# Reshaping a minibinder against a DUF6878 protein

The surface this binder covers runs from an exposed strand, across a helical face mixing acidic and aromatic side chains, to an acidic loop and the nearby N-terminus. It belongs to a DUF6878 domain-containing protein from Gammaproteobacteria.

Target sequence: MFGYSPQGLEALSTNRQRLLDALNAAAITEVTVRYFGGGDEGDVTEVIVQPELCLPQLNTQRLVYCYARGAYREGACHYFLEDKEVLLDDALRDFVFTWVDTHHSGWEINDGGSGVMTINVTLHTFTLAHTEYCMECNDYTYDLSGDGLSIITQSLDAN

Starting minibinder, 91 residues: MREFEKLLKENDEYALLAVVRLTRRYRLSNGNPVYSVYLEIYRKYPDEDEFKLIVPMKFQAFGDFDEDNLELDGDILFVKIEDDDFVEIEL

In silico complex, binder last:
Amino acid sequence: MFGYSPQGLEALSTNRQRLLDALNAAAITEVTVRYFGGGDEGDVTEVIVQPELCLPQLNTQRLVYCYARGAYREGACHYFLEDKEVLLDDALRDFVFTWVDTHHSGWEINDGGSGVMTINVTLHTFTLAHTEYCMECNDYTYDLSGDGLSIITQSLDAN
Amino acid sequence: MREFEKLLKENDEYALLAVVRLTRRYRLSNGNPVYSVYLEIYRKYPDEDEFKLIVPMKFQAFGDFDEDNLELDGDILFVKIEDDDFVEIEL
């Protein structure tokens, strides 16, 4: 499995406070970010804020956000941090996947996953609940003959 | 899945092969995609039978991506992701 950027934890630590400050300035007390991924694609599927009237602030409030970036140069991996001014909505989207990446790098490549990030601005808490999907297979063989149906499988849990 | 393979270098000393895999991470509010870029560099010496992984790396890139957007400038491979934005890979 691919490793995560070592700068990701530093970015999360820095952005945690920057998000709290921006959310507070927008009068938002709680944010819920839902996401889904699989088949080499991910996206945020829902963003909910409290109070609900503050939702438009996500697309007008801006903050200086710290991206965890990388490049391959001169035969070596270079991971680095880069500050950019971005919309609060874009920062929330990047933050959740940066956090997922620190625990489950490559989660979207295989069977995928989904999850929910909750930010309680009042309590200063960030919670990430991530579900990683995995395939389990049980093989069954069924033959059809002229004399009737037969079942050749078995659920042999002893194995 | 978007996966690209490119032979970066082949001479009497060794060969380098880049394998780049892209997954869409999310979309920005303006609709533009943000990708996770998974980069693997493999090297093969002339007396070896197989390429061996020497660089596994993951980072993010902004913009749309396809295999026709590869450019070589000197010792740097640019993987074009959108208009004027590139991911750089040193050969």
């Amino acid at each position: 499995m691919f490793g995560y950027s070592p700068q990701g934890l530093e970015a999360l630590s820095t952005n945690r406070q920057r998000l709290l400050d921006a959310l507070n300035a927008a009068a938002i007390t709680e944010v819920t970010v839902r996401y889904f991924g699989g088949g080499d694609e991910g996206d945020v599927t829902e963003v909910i804020v409290q109070p609900e009237l503050c939702l438009p602030q996500l697309n007008t409030q801006r903050l200086v956000y710290c991206y965890a970036r990388g490049a391959y140069r001169e035969g070596a991996c270079h991971y680095f941090l880069e500050d950019k001014e971005v919309l609060l909505d874009d920062a929330l989207r990047d933050f959740v996947f940066t956090w997922v990446d620190t625990h489950h790098s490559g989660w979207e490549i295989n069977d995928g996953g989904s999850g929910v990030m909750t930010i309680n601005v009042t309590l200063h808490t960030f919670t990430l609940a991530h579900t990683e999907y995995c395939m389990e297979c049980n093989d069954y063989t069924y033959d059809l003959s002229g004399d009737g149906l037969s079942i050749i499988t078995q659920s042999l849990d002893a194995n | 899945m978007r996966e690209f393979e490119k032979l970066l270098k082949e001479n009497d000393e060794y060969a380098l092969l880049a394998v780049v895999r892209l997954t869409r991470r999310y979309r920005l509010s303006n609709g533009n995609p943000v990708y996770s870029v998974y980069l693997e560099i493999y090297r093969k010496y002339p007396d070896e039978d197989e390429f061996k992984l020497i660089v596994p790396m993951k980072f993010q890139a902004f913009g749309d991506f396809d295999e026709d957007n590869l450019e070589l400038d000197g010792d740097i491979l640019f993987v074009k992701i959108e208009d004027d934005d590139f991911v750089e890979i040193e050969l």

Every structure described here, and every gain, loss or tie, was estimated by computation rather than measured.

In the starting model, binder strand 2 lay against target D40 to D43 and the helical face around F97, while strands 4 and 7 met at target Y72. Each round applied one or two swaps to the running best.

## 1. K58E

K58E, on binder strand 4, underperformed the starting design in silico by a wide margin. The lysine had formed a salt bridge with target D101 and a hydrogen bond to S105. With glutamate there, the binder could not be placed reliably, so there were no new contacts to inspect. Repulsion between the new carboxylate and target D101 was a plausible cause.

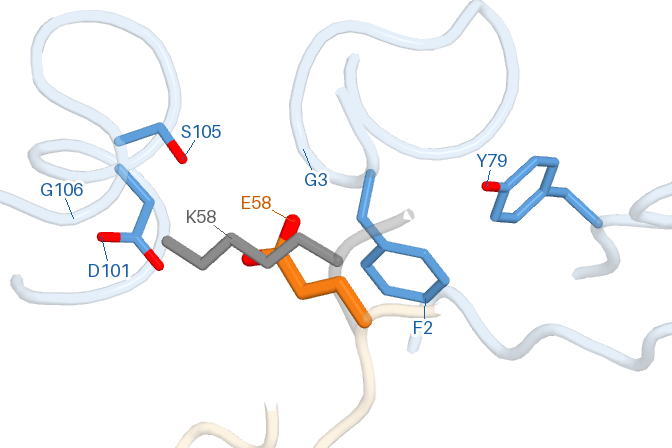
K58E near target D101 and S105, with the old side chain gray, the new one orange and target residues blue. Each close-up shows one of several predicted models, with close polar atoms joined by dashes; the text goes by what most predictions agree on, which may be fewer bonds.

## 2. M57F

M57F, next door on strand 4, came out ahead in the prediction and became the running best. The phenylalanine kept the methionine's contacts with target G70, A71, Y72 and C77, though not Y79. A rigid, flat ring may have suited the shallow surface over glycine and alanine better than a flexible chain. The gain came despite losses elsewhere, including the salt bridge from binder R24 to target D43.

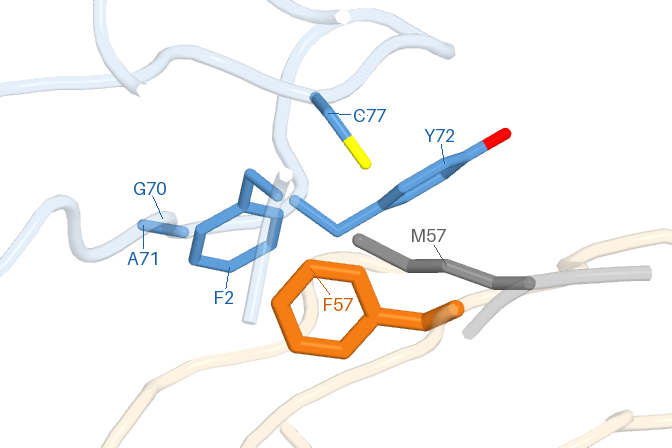
M57F beside target G70, A71, Y72 and C77, with the old binder laid onto the new pose.

## 3. R24P/P46K

R24P/P46K was predicted to stabilize the complex, and both swaps were carried forward. On strand 2, R24 had made backbone hydrogen bonds with target D40 and G42 and a salt bridge with E41. Proline, which has neither a charge nor an amide hydrogen, simply rested against target D40 and E41, while binder R25 gained a backbone pairing with target D43. The ring may have steadied the strand for that pairing. Loop position 46 had no lasting contact before or after, but its share could not be separated.

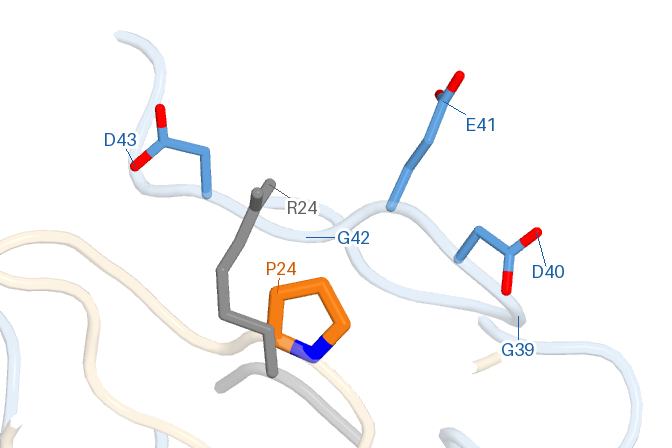
R24P against the target stretch from G39 to D43.

## 4. R25K/E90D

R25K/E90D came out behind the running best in the prediction. On strand 2, lysine kept the backbone pairing with target D43 and the packing against F97, but lost the arginine's salt bridges to D101 and E108. On strand 7, the shorter aspartate only grazed target Y72 and R73, and binder positions 88 and 90 both lost their backbone bonds to Y72. Two conservative swaps had thus disturbed separate patches, and either could have been responsible.

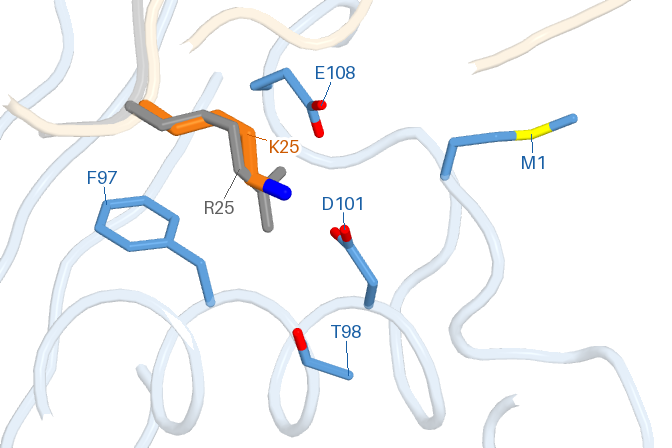
R25K with target F97, T98, D101 and E108.

## 5. F62W/I89M

F62W/I89M was predicted to destabilize the complex and was dropped. Tryptophan on strand 4 still lay against target Y67, and methionine on strand 7 still met Y72. The changes came elsewhere: alongside some new packing, binder R25 lost its salt bridge to target E108, and binder I81 left target R69. Altered side-chain shapes may have shifted the fit, though neither swap was tested alone.

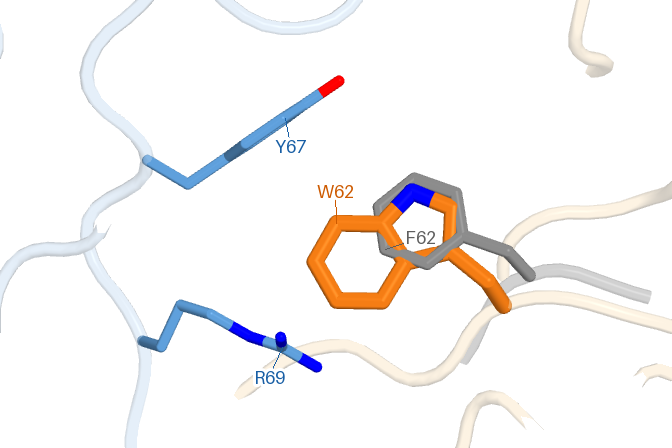
F62W beside target Y67 and R69.

## 6. E3V

E3V, on strand 1, made no appreciable difference in silico and was not kept. Neither glutamate nor valine held on to the target, which probably explained why removing the charge mattered so little. Nearby, binder M1 gained a backbone bond to target G39, while binder E90 lost its packing against target R73.

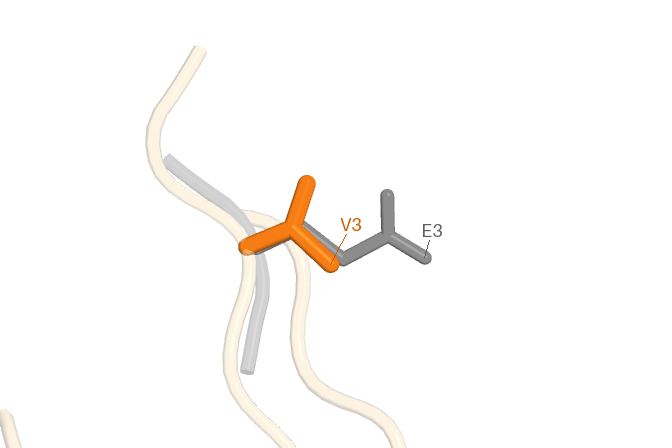
E3V, with no target residue close enough to be drawn.

## 7. F59L

F59L finished level with the running best in the prediction, so phenylalanine stayed. This strand 4 residue had touched target G70 in the starting design but no longer had a regular partner, and leucine found none either. A smaller hydrophobic side chain apparently served equally well.

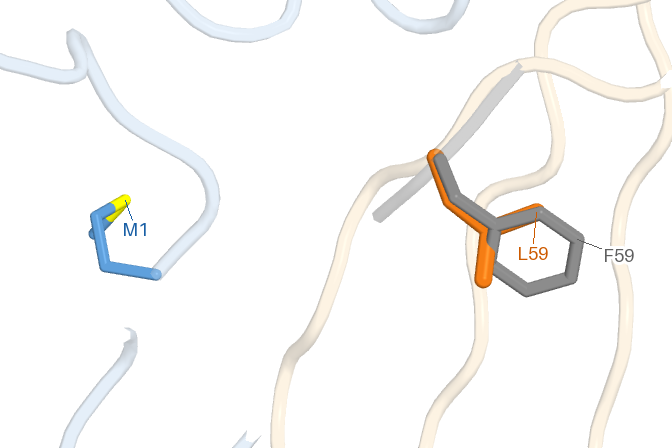
F59L near target M1.

## 8. N11D/F65M

N11D/F65M outperformed the running best in silico and replaced it. Both positions lay in binder loops, without sustained target contact before or after. Elsewhere, the backbone of binder F86 gained a hydrogen bond to target R69, while other contacts slipped, including binder I81 against the same arginine. The contacts did not explain the gain or reveal which swap produced it.

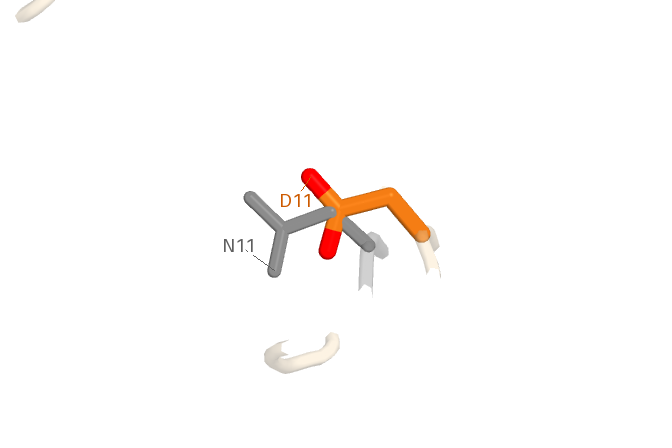
N11D, with no target residue near enough to appear.

## 9. L28R/P56Y

L28R/P56Y came out far behind in the prediction. On strand 2, arginine lay against target D90 as leucine had, without forming the salt bridge its charge might suggest, and neighbouring binder S29 lost its hydrogen bond to target N59. On strand 4, proline had nestled against target Y72, whereas tyrosine only brushed Y72 and the target's M1. Both sites may have been poorly shaped for larger side chains.

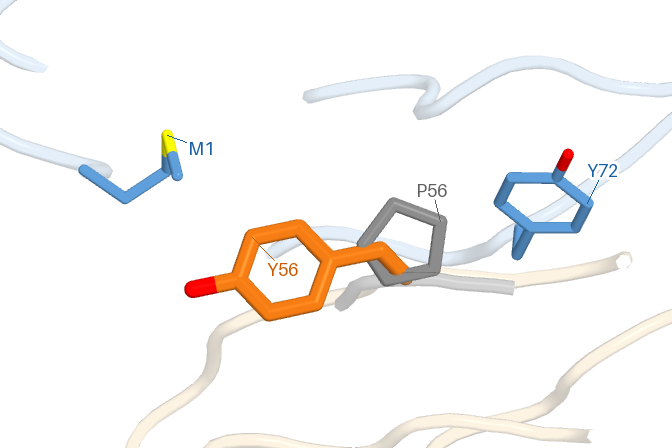
P56Y with target M1 and Y72.

## 10. F62Y

F62Y left the predicted stability of the complex essentially unchanged and was not adopted. Phenylalanine on strand 4 had packed against target Y67, while tyrosine, with its added hydroxyl, made only glancing contact. Binder R25 meanwhile regained a hydrogen bond to the backbone of target F97. Close packing at position 62 seemed dispensable here.

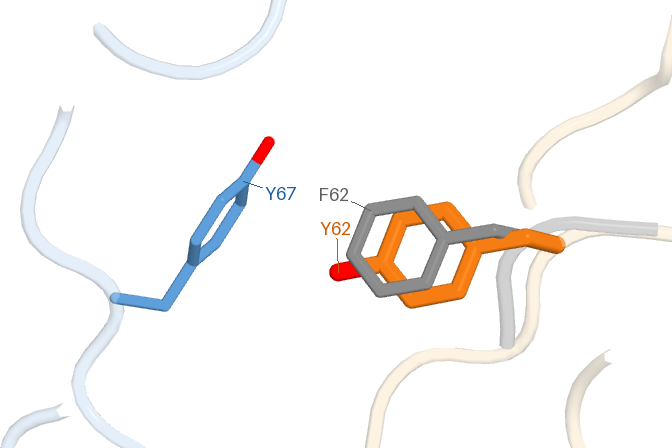
F62Y next to target Y67.

## 11. L53Q

L53Q, on strand 4, underperformed in silico. Neither residue engaged the target consistently, and the contacts offered no explanation. One possibility was that leucine supported the binder's own fold in a way that polar glutamine could not.

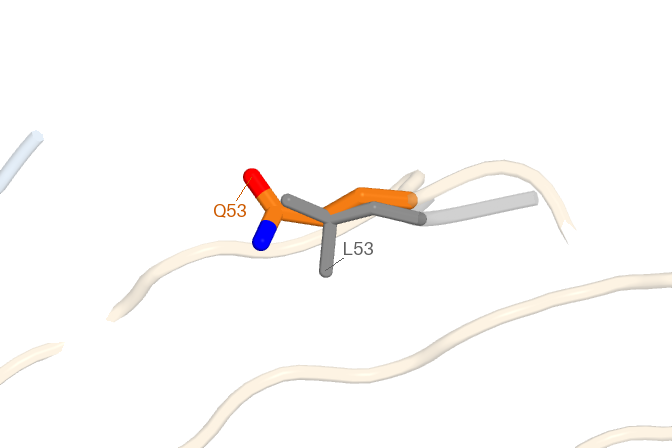
L53Q, with no target residue within drawing range.

## 12. Y38W/F86R

Y38W/F86R roughly tied with the running best in the prediction and was set aside. On strand 3, tryptophan gave up the tyrosine's hydrogen bond to target E108 but stayed against I109 and reached G106, perhaps an even trade. On strand 7, position 86 bonded to target R69 through its backbone, so that contact survived a very different side chain.

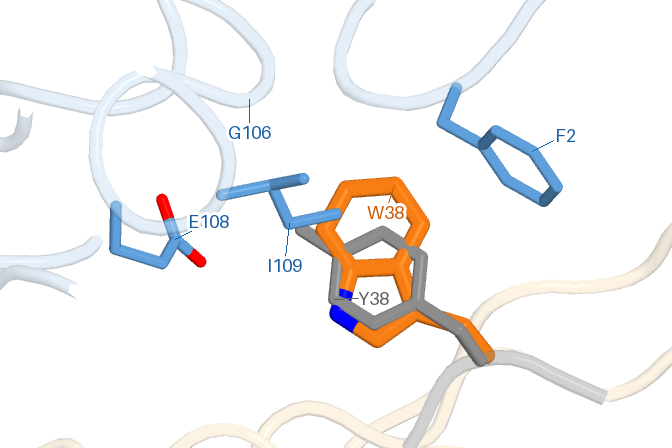
Y38W among target F2, G106, E108 and I109.

## 13. L28N/P56Y

L28N/P56Y was predicted to destabilize the complex severely. Asparagine lost the leucine's contact with target D90, and binder S29 again let go of target N59. This time the tyrosine, away from target Y72, packed against the target's M1, F2 and Y4 and hydrogen-bonded to the N-terminal backbone and D101. Those new contacts did not rescue the design. P56Y was an obvious suspect after round 9, but both rounds also removed L28, so the blame could not be assigned.

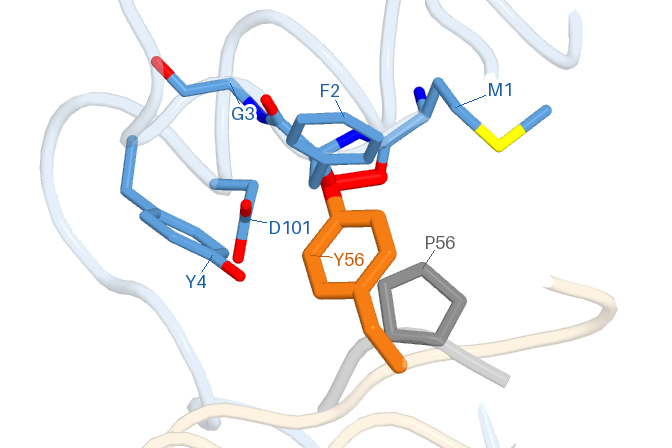
P56Y with target M1 to Y4 and D101, the old binder laid onto the new pose.

## 14. R25Y

With R25Y alone, the design came out behind in the prediction. Tyrosine preserved the backbone pairing with target D43 and the packing against F97, and also leaned on E108, but the salt bridge to D101 was gone. This was the cleanest evidence that position 25 benefited from a positive side chain facing the target's acidic helical surface.

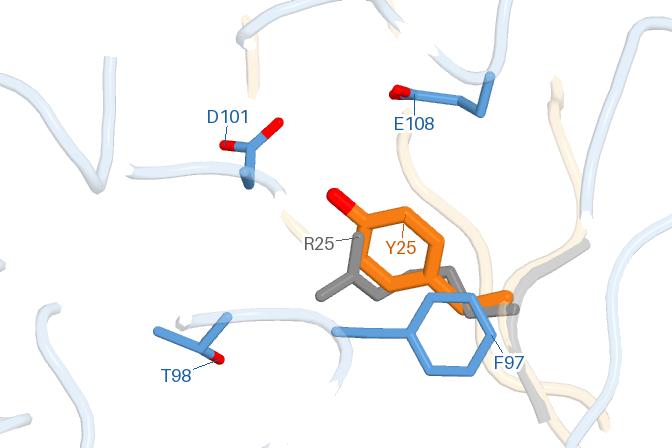
R25Y facing target F97, T98, D101 and E108.

## 15. K58H/E90W

K58H/E90W performed about as well as the running best in silico and was not retained. By now binder K58 rested against target F2 without its original salt bridge; histidine did likewise and added a backbone bond to target M1. Tryptophan at binder position 90 lost a hydrogen bond to the backbone of target E74 but kept the pairing with Y72 and the packing against R73. Set beside round 4, this suggested that the strand pairing mattered more than the charge.

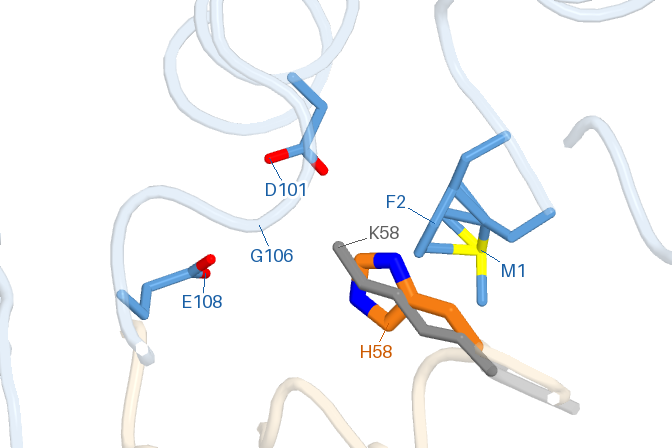
K58H near target M1, F2 and D101.

## 16. R25K/Q60V

R25K/Q60V underperformed the running best in silico. Unlike in round 4, lysine kept the salt bridge to target D101, along with the D43 and F97 contacts. On strand 4, valine lost both the glutamine's hydrogen bond to target D94 and its packing against F2. The short, nonpolar valine was the more visible explanation, although both designs containing R25K had fallen behind and the lysine could not be cleared.

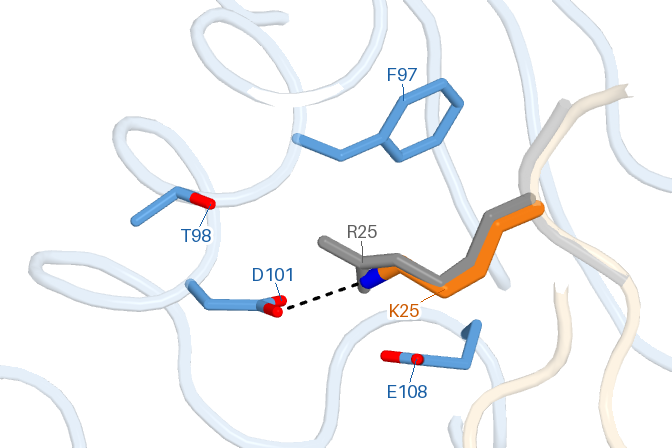
R25K alongside target F97, T98, D101 and E108.

## The best design and what the target favors

The overall best was the round 8 design, carrying N11D/R24P/P46K/M57F/F65M. It came out far ahead of the start in the prediction, with a confidently modelled interface.

Final sequence: MREFEKLLKEDDEYALLAVVRLTPRYRLSNGNPVYSVYLEIYRKYKDEDEFKLIVPFKFQAFGDMDEDNLELDGDILFVKIEDDDFVEIEL

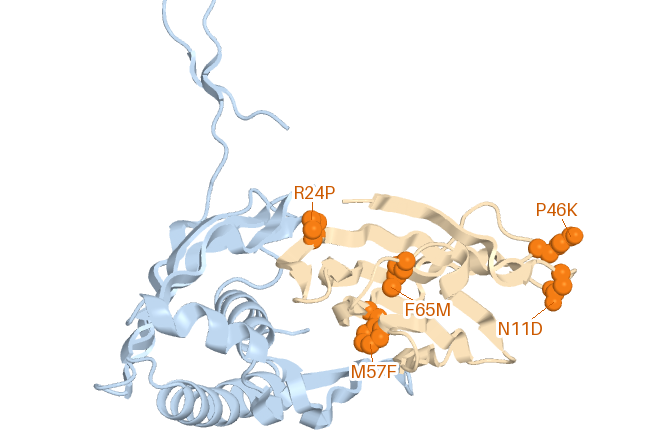
The final complex, with the target pale blue, the binder pale orange and side chains that differ from the start as orange spheres.

Along the target's exposed strand, the predictions favored hydrophobic packing backed by strand pairing. Binder F57, the only improvement isolated by a single swap, covered target G70 to Y72 and C77. Binder V55, P56 and I89 gathered around target Y72, and the backbones of binder E88 and E90 paired with it.

On the acidic side, they favored a positive residue at binder position 25, with arginine the best supported, reaching target D101 across F97 and preceded by proline in the best design. Polar binder side chains supplied hydrogen bonds to the target's carboxylates: Y26 and Q60 to D94, S29 to D90, and S36 and Y38 to E108.

The predictions argued against an acid at binder position 58, tyrosine at 25, glutamine at 53, and replacing L28 together with P56. The pairs that shortened Q60 or E90 alongside R25K also fared worse, as did F62W/I89M. Extra contacts alone were a poor guide, and positions away from the interface shifted the predicted binding in both directions.